# Reshaping an antibody against thymidylate kinase

The starting design is an antibody Fv that sits across a patch of helices, strands and loops on thymidylate kinase (dtmk-1) from *Caenorhabditis elegans*. All structures and binding effects here are computed, and nothing has been measured.

Target: MATDQKRGLLIVFEGLDRSGKSTQAKRLVESINKKSTESGDASSSPSAVLQAFPDRSSSIGKLIDQYLRKEIDMDEHALHLLFSADRFSKNQMIRDNIAKGIDVICDRYCYSGVAYSLAKGLPEQWVRSSDVGLPKPDAVLFFDVSPEVAAQRGGFGEERLETATIQQKVAAVMPTLRDDAYWKTVNADGDLDSVEKNVFRIYENLDREKPFESLEKI

Starting design: VH: QITLKESGPTLVKPTQTLTLTCTVSGFSLSSYGVHWIRQPPGKALEWLGVIYSGGSTDYNAAFMSRLTITKDNSKNQVVLTMNNMDPVDTATYYCARKGYYGWGSYFDYWGQGTLVTVSS VL: DIQMTQSPSSLSASVGDRVTITCKASQDIYEYVAWYQQKPGKAPKLLIYDASNLETGVPDRFSGSGYGTDFTFTISSLQPEDIATYFCQQYDNYPLTFGQGTKLEIK

A model of the two together, with the target as the first chain:
């Protein structure tokens, strides 16, 4: 097909709590949309959108939210599948935005789901299988923060998965999920503005190269 | 202690297939990709290709018709196979690990290299 | 392919001298250049990545600068152990390419 229309990028932000990734995801979306407006693309549609997982506003996400707030209990296998179902519930929205040339910036994705379930001791092959068929990201930006800097940011232990024990186990598992063909490690120890510049730089390289390649599946 | 070490034949005849093994220690091949680079005597380094931690590969187009990179994570080994060797392929062959931070492929650890001579 | 043109090809300097080596890329490679030290018979050692970031454990007499196409590597005060060949590498796009190297000798 001879069309020259660029697709959007699927970019996933992963990292432990207090890594600054959620702030950086919001800043990247804002920067992409600001740059689009400044380039004279006065479209009513955004050039990038943010999608958090779990999506606590969705039907599935509300059930996950109740679990996280300690309002309900749930079998660990059932929970894993609900996180995966939450991601698949956005599958078509992600694909539609990408096809329209809109970047989708995900705050967490299947790598969080796998890491937490492996940290809980669930069988690896089973844990990895539930997300097969999701769109593969063009890149995963992994926010690596030192314990010193993470400790200074506070906000710990309010939800079920925020204990020091779980976070330590997730920190040990997350590197095993890395594929450096498309995972890019971000040094998250810097101030927010310096990390933002590094993140935007990675985005610019991806925007230059990836939209001319087919979006793959996991 | 992170190490990479190349092993294999030092002399190969023209037309033969070269097989080199990179054995790694101090890091996991499931977490880091490994690149192959060669240096002909007195010339600049030439990038050959990479196998990523997930198992996919990229090759330099100049070599891709005769180049294969494979690995065995459990053995900590990456294998370079290069067909139809020619005297111009005489070089020191290195394996190297991609750096942890940032977007692109710079190399934070290299093997010591192995000289391969292609001669009748 | 992106060419990396390095100059000078050889350089002779005294202990304590400031040494400067340049690389010019055939196209914009932003900050995506690394600098390596290679001693005779040894593997290359990473000194600098992303044009100016010093690798852990590298002495601070080594530095790099540049953006776009023109890049500079500097040794602020040459030491006897700095005898080596130095070369740049771009990693903006595949194939990864290297400068031809600068052989540094002590007078």
């Amino acid at each position: 097909m001879a069309t020259d229309q660029k697709r959007g990028l699927l970019i996933v932000f992963e990292g432990l709590d207090r890594s600054g990734k959620s702030t950086q995801a919001k800043r990247l979306v804002e920067s992409i949309n600001k740059k689009s407006t400044e380039s004279g693309d006065a479209s009513s549609s955004p050039s990038a959108v943010l999608q958090a997982f779990p999506d606590r506003s969705s039907s599935i996400g509300k059930l996950i939210d109740q679990y996280l707030r300690k309002e309900i209990d749930m079998d660990e296998h059932a929970l894993h599948l609900l996180f995966s179902a939450d991601r698949f519930s956005k599958n078509q929205m992600i694909r539609d935005n990408i096809a329209k040339g809109i970047d989708v910036i995900c705050d967490r994705y299947c790598y969080s789901g796998v890491a937490y379930s492996l940290a809980k001791g669930l069988p690896e092959q089973w844990v990895r299988s539930s997300d097969v068929g999701l769109p593969k990201p063009d890149a995963v930006l992994f926010f690596d923060v030192s314990p010193e800097v993470a400790a200074q940011r506070g906000g710990f232990g309010e939800e079920r998965l925020e204990t020091a024990t779980i976070q330590q186990k997730v920190a040990a598992v997350m590197p095993t999920l890395r594929d450096d063909a498309y995972w890019k490690t971000v040094n998250a120890d810097g101030d927010l503005d310096s990390v933002e510049k590094n993140v935007f730089r990675i985005y610019e390289n991806l925007d230059r190269e990836k939209p001319f390649e087919s979006l793959e599946k996991i | 202690q992170i190490t990479l070490k190349e092993s294999g034949p030092t002399l190969v005849k023209p037309t033969q297939t070269l097989t080199l093994t990179c054995t790694v220690s101090g890091f996991s091949l499931s977490s880091y990709g490994v690149h192959w680079i060669r240096q002909p005597p007195g010339k600049a380094l030439e990038w050959l290709g990479v196998i990523y931690s997930g198992g996919s590969t990229d090759y330099n187009a100049a070599f891709m018709s005769r180049l294969t990179i494979t690995k065995d994570n459990s053995k900590n080994q990456v294998v370079l196979t290069m067909n139809n060797m020619d005297p111009v392929d005489t070089a020191t062959y290195y394996c190297a690990r991609k750096g942890y931070y940032g977007w692109g492929s710079y190399f934070d650890y290299w093997g010591q290299g192995t000289l391969v001579t292609v001669s009748s | 392919d992106i060419q990396m043109t390095q100059s000078p090809s050889s350089l002779s300097a005294s202990v304590g001298d400031r040494v400067t080596i340049t690389c010019k890329a055939s196209q914009d490679i932003y900050e995506y250049v690394a600098w390596y030290q290679q001693k005779p018979g040894k593997a290359p050692k990473l000194l600098i990545y992303d044009a100016s970031n010093l690798e852990t454990g590298v002495p601070d007499r080594f530095s790099g600068s540049g953006y776009g196409t023109d890049f500079t590597f500097t040794i602020s005060s040459l030491q006897p152990e700095d005898i080596a060949t130095y070369f740049c590498q771009q990693y903006d796009n595949y194939p990864l390419t290297f400068g031809q190297g600068t052989k540094l000798e002590i007078k």

H: and L: mark the antibody's heavy and light chains, each numbered sequentially. Residues without a prefix belong to the target.

CDR-H1 and CDR-H2 hydrogen-bond to the stretch from Pro175 to Asp180. CDR-H3 runs along the strand around Thr185, with H:Trp103 reaching the neighbouring helix. There, L:Glu31 forms a salt bridge with Arg201, and L:Asp92 with Arg208.

## Round 1: H:Ser105Asp, L:Asp92Asn, L:Tyr94Phe

Q: What comes of adding an acid to CDR-H3 while CDR-L3 loses a charge and a hydroxyl?

A: Predicted affinity is about the same, so the starting design remains the working design. Neutral L:Asn92 gives up the Arg208 salt bridge and only grazes Asn205 and Arg208. The other two positions have no lasting contacts. Gains elsewhere, including a hydrogen bond from H:Tyr101 to Asp144, may compensate.

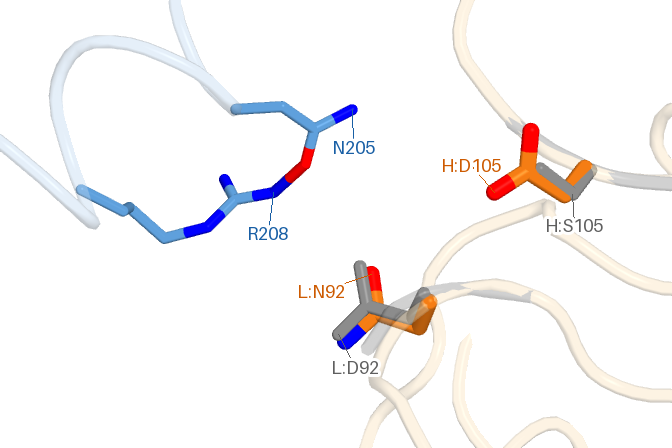
L:Asp92Asn and H:Ser105Asp with Asn205 and Arg208, showing old side chains in gray, new ones in orange and target residues in blue. The close-ups each come from a single predicted structure, whose polar contacts are dashed; the text counts only contacts that most of the models share.

## Round 2: H:Tyr106His, L:Glu31Asp

Q: How does a smaller ring fare alongside a shorter acid?

A: The pair scores far below the working design and is dropped. L:Asp31 still rests against Arg201 and keeps the salt bridge, while neither residue at H:106 engages the target. H:Tyr101 loses its packing against Val186, but that hardly explains so large a fall.

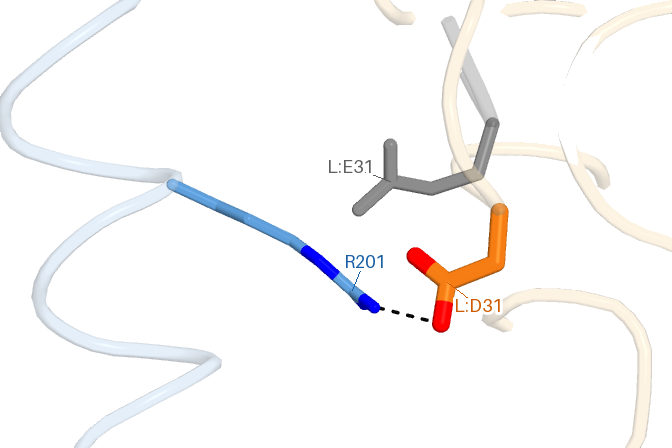
L:Glu31Asp beside Arg201.

## Round 3: L:Glu31Asp, L:Asn53Tyr

Q: What if the shorter acid comes with a tyrosine in CDR-L2?

A: This is expected to reduce affinity and is not kept. L:Asp31 retains the Arg201 salt bridge but loses glutamate's packing, plausibly because it is one methylene shorter. L:Tyr53 finds no partner. Elsewhere, H:Ser31 loses its hydrogen bond to Pro175, while H:Tyr101 gains one to Asp144.

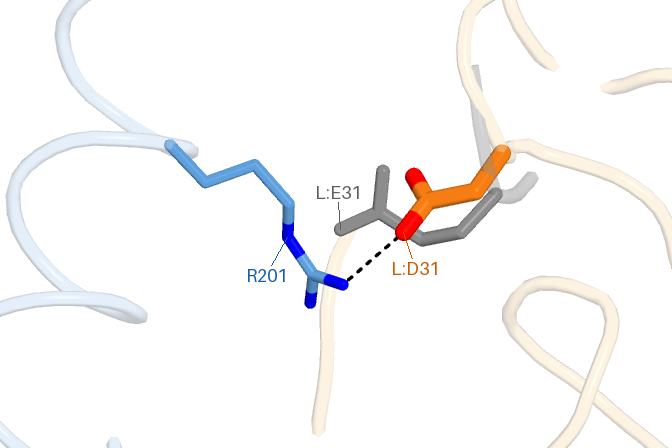
L:Glu31Asp with the target's Arg201.

## Round 4: H:Asp58Glu, L:Glu31Asp

Q: What happens when one acid lengthens and another shortens?

A: The variant scores below the working design and is set aside. H:58 stays out of contact. Arg201 forms salt bridges with L:Asp31 and now L:Asp50, but Arg208 loses both its L:Asp92 bridge and its packing with L:Tyr30. The backbone hydrogen bond from H:Trp103 to Lys184 also goes, and these losses may outweigh the gain.

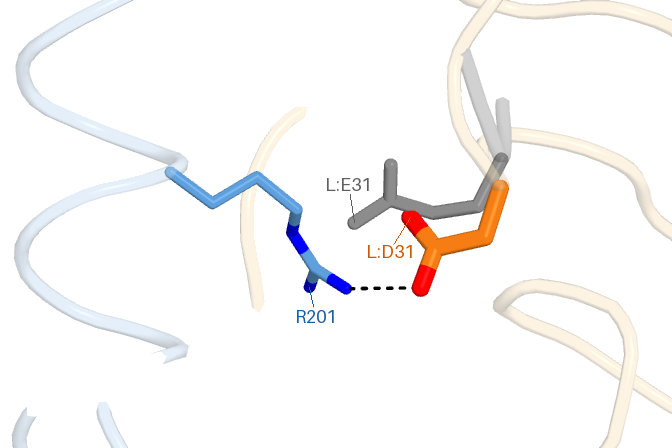
Arg201 and the L:Glu31Asp substitution.

## Round 5: H:Ser53Thr, L:Glu31Asp

Q: How does an extra methyl group in CDR-H2 combine with the shorter acid?

A: Affinity is expected to fall sharply, and the working design stands. H:Ser53 hydrogen-bonds to the backbone of Arg178 and Asp180, where a branched threonine might be crowded. That remains a guess, since the variant cannot be placed reliably on the target and two positions change together.

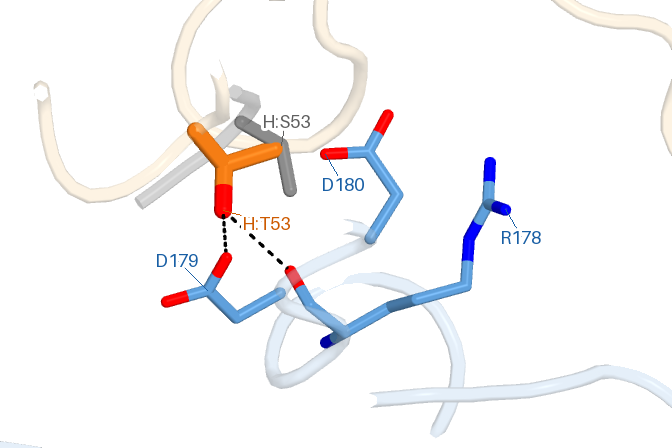
H:Ser53Thr with Arg178, Asp179 and Asp180.

## Round 6: H:His35Asn

Q: What does trading a ring for a small amide in CDR-H1 do?

A: It is expected to enhance affinity, and H:Asn35 joins the working design. Neither residue makes a sustained target contact. Elsewhere, H:Lys98 settles against Asp180, and H:Trp103 loses its backbone hydrogen bond to Lys184. The benefit is probably indirect, perhaps through how the heavy-chain loops sit.

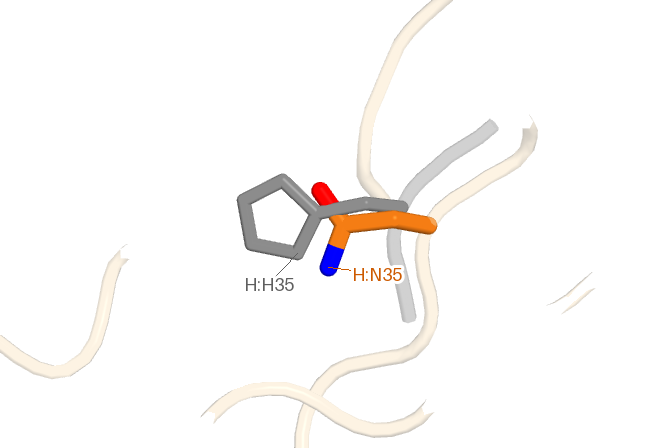
H:His35Asn, with no target residue near enough to draw.

## Round 7: H:Asn35His, L:Glu31Asp, L:Thr56Arg

Q: What if histidine returns, together with the shorter acid and an arginine in CDR-L2?

A: The combination scores far below the working design, which keeps H:Asn35. L:Asp31 holds the Arg201 salt bridge without the packing, H:Tyr100 loses its packing against Arg178, and neither H:35 nor L:56 engages the target. Undoing the previous gain likely contributes, though its share is unknown.

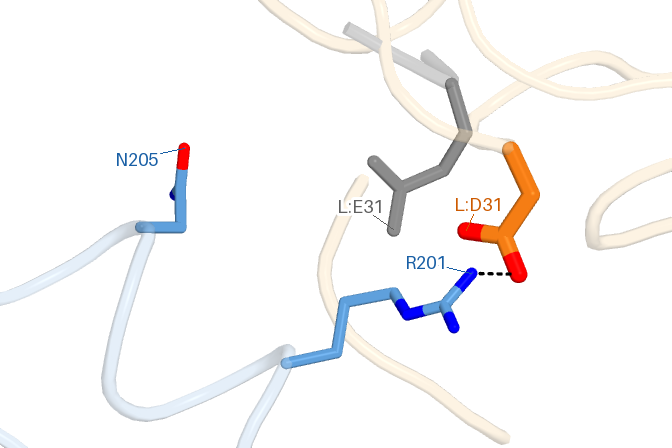
L:Glu31Asp with Arg201 and Asn205.

## Round 8: H:Ser105Asp

Q: How does the CDR-H3 aspartate from round 1 do by itself?

A: It scores slightly above the working design and is carried forward. Neither serine nor aspartate holds a target contact, so the contacts leave this small gain unexplained.

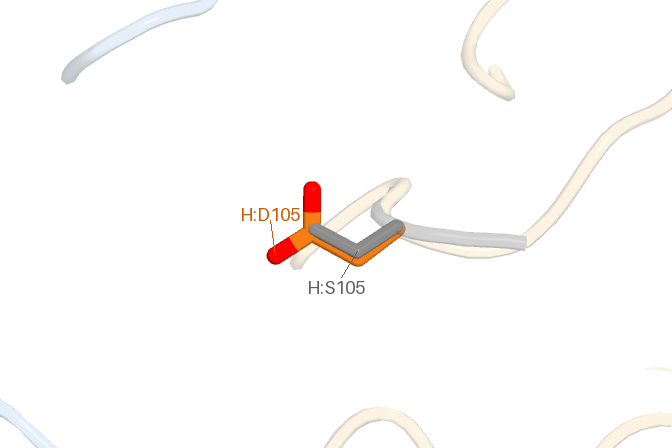
H:Ser105Asp, with no target residue within drawing range.

## Round 9: H:Asp58Arg, L:Glu31Asp, L:Tyr91His, L:Leu96Trp

Q: What follows from a charge reversal, the shorter acid and two new rings in CDR-L3?

A: Together they are expected to enhance affinity slightly, and all four enter the working design. Only L:Asp31 contacts the target, keeping the Arg201 salt bridge while losing the packing. Elsewhere, H:Trp103 gains packing against Ile202, L:Asp92 hydrogen-bonds to Asn205, and H:Tyr101 takes over the Asp144 hydrogen bond from H:Tyr100. H:Lys98 loses a hydrogen bond to the Asp180 backbone.

The loops may be settling differently, but no single substitution can take the credit. L:Glu31Asp, never tested alone, now appears in a gain as well as in several losses.

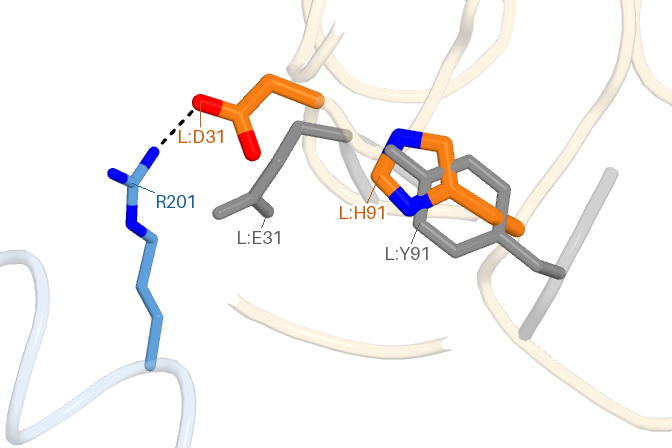
L:Glu31Asp and L:Tyr91His with Arg201.

## Round 10: L:Asp92Asn, L:Asn93Asp

Q: Does it matter if a negative charge moves one place along CDR-L3?

A: The swap scores about level with the working design and is not adopted. L:Asn92 hydrogen-bonds to Asn205 as aspartate does, which makes sense for an amide partner that needs no charge. L:93 remains out of contact.

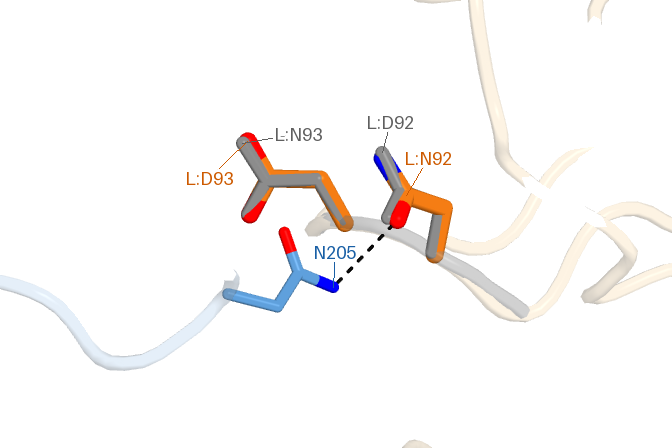
L:Asp92Asn and L:Asn93Asp with Asn205.

## Round 11: L:Asp92Asn, L:Asn93Lys, L:Tyr94Phe

Q: And if that loop becomes more positive and sheds a hydroxyl?

A: Expected affinity hardly moves, so the working design stays. The hydrogen bond from L:92 to Asn205 survives. L:93 and L:94 have no persistent target partners before or after, which may explain their tolerance.

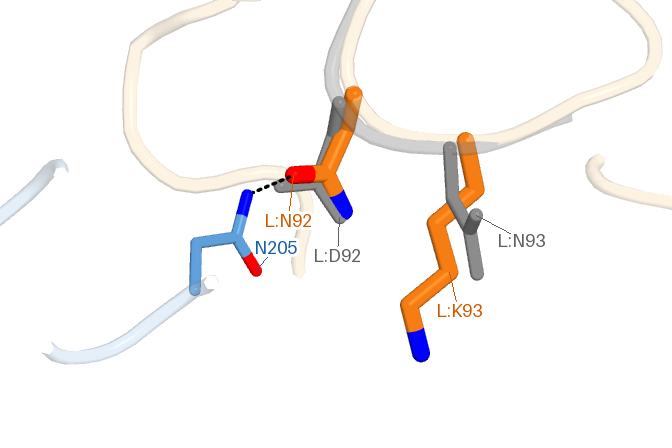
L:Asp92Asn and L:Asn93Lys with Asn205.

## Round 12: H:Arg58Lys, L:Asp92Asn, L:Asn93Ser

Q: How does lysine in CDR-H2 pair with neutral polar residues in CDR-L3?

A: The variant scores about the same and is left behind. L:Asn92 again preserves the Asn205 hydrogen bond, while H:58 and L:93 stay clear of the target. H:Ser31 loses its bond to the Pro175 backbone at no evident net cost.

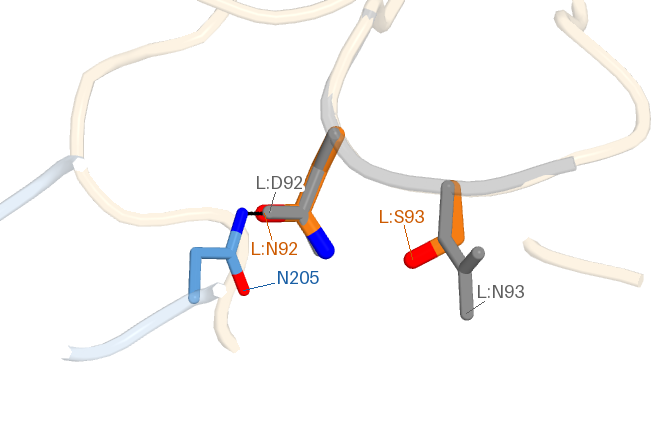
L:Asp92Asn and L:Asn93Ser with Asn205.

## Round 13: H:Ser31Thr, H:Arg58Asp

Q: What about threonine in CDR-H1, with the original acid restored at H:58?

A: No real change in affinity is predicted, and neither is kept. H:Thr31 retains a hydroxyl and reproduces serine's hydrogen bonds to Pro175 and Arg178. H:58 has no target partner with either charge.

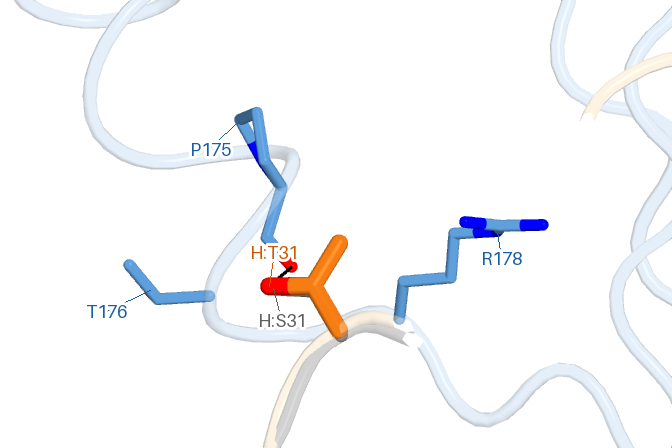
H:Ser31Thr with Pro175, Thr176 and Arg178.

## Round 14: H:Arg58Asp, L:Asn53Tyr

Q: How does the same reversion fare with tyrosine in CDR-L2?

A: It scores on a par with the working design, which is retained. The larger L:Tyr53 just brushes Asn198, where asparagine has no stable contact, and H:58 remains unengaged. This second tie suggests that H:Arg58 is not essential to the round 9 gain.

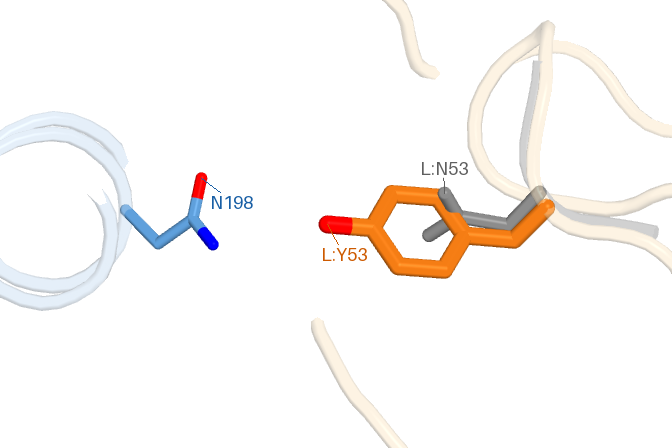
L:Asn53Tyr near Asn198.

## The resulting design

The best design overall comes from round 9 and scores far above the start. It carries H:His35Asn, H:Asp58Arg, H:Ser105Asp, L:Glu31Asp, L:Tyr91His and L:Leu96Trp, and its interface is modelled with confidence.

Final design: VH: QITLKESGPTLVKPTQTLTLTCTVSGFSLSSYGVNWIRQPPGKALEWLGVIYSGGSTRYNAAFMSRLTITKDNSKNQVVLTMNNMDPVDTATYYCARKGYYGWGDYFDYWGQGTLVTVSS VL: DIQMTQSPSSLSASVGDRVTITCKASQDIYDYVAWYQQKPGKAPKLLIYDASNLETGVPDRFSGSGYGTDFTFTISSLQPEDIATYFCQQHDNYPWTFGQGTKLEIK

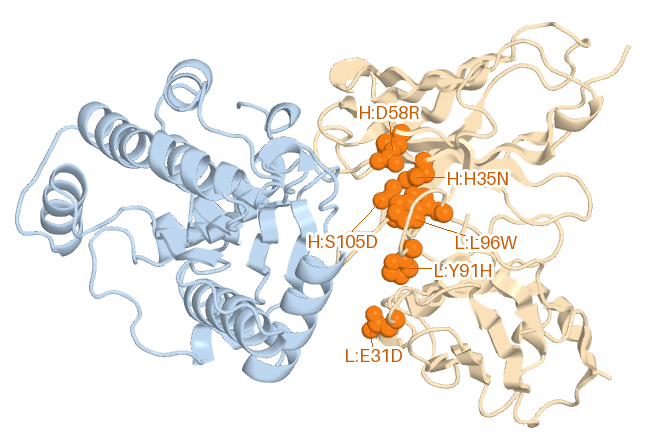
The final complex, with the target in pale blue, the binder in pale orange and side chains that differ from the start as orange spheres.

## What this target wants

The predictions favor small residues that hydrogen-bond along Pro175 to Asp180: serine or threonine at H:31, serine at H:53, and glycines at H:33 and H:54. H:Tyr52 and H:Lys98 lie against Asp180. In CDR-H3, the aromatic H:Tyr100 and H:Tyr101 cover the Thr185 strand, H:Gly102 pairs with its backbone, and H:Trp103 spans Lys184 and the helix around Ile202. Most of these residues are never varied, so their case rests on the modelled contacts.

On the light chain, the favored design offers Arg201 an acid at L:31. Asn205 meets the ring of L:Tyr30 and a hydrogen-bond partner at L:92, either aspartate or asparagine.

The only gains traceable to single substitutions lie outside the direct contacts: asparagine at H:35 and, slightly, aspartate at H:105. Charge changes at H:58 and L:93 appear to offer little. The predictions argue against restoring H:His35 and against pairing L:Glu31Asp with H:Ser53Thr or H:Tyr106His. That shorter acid calls for care generally, since it comes out ahead only alongside its round 9 companions.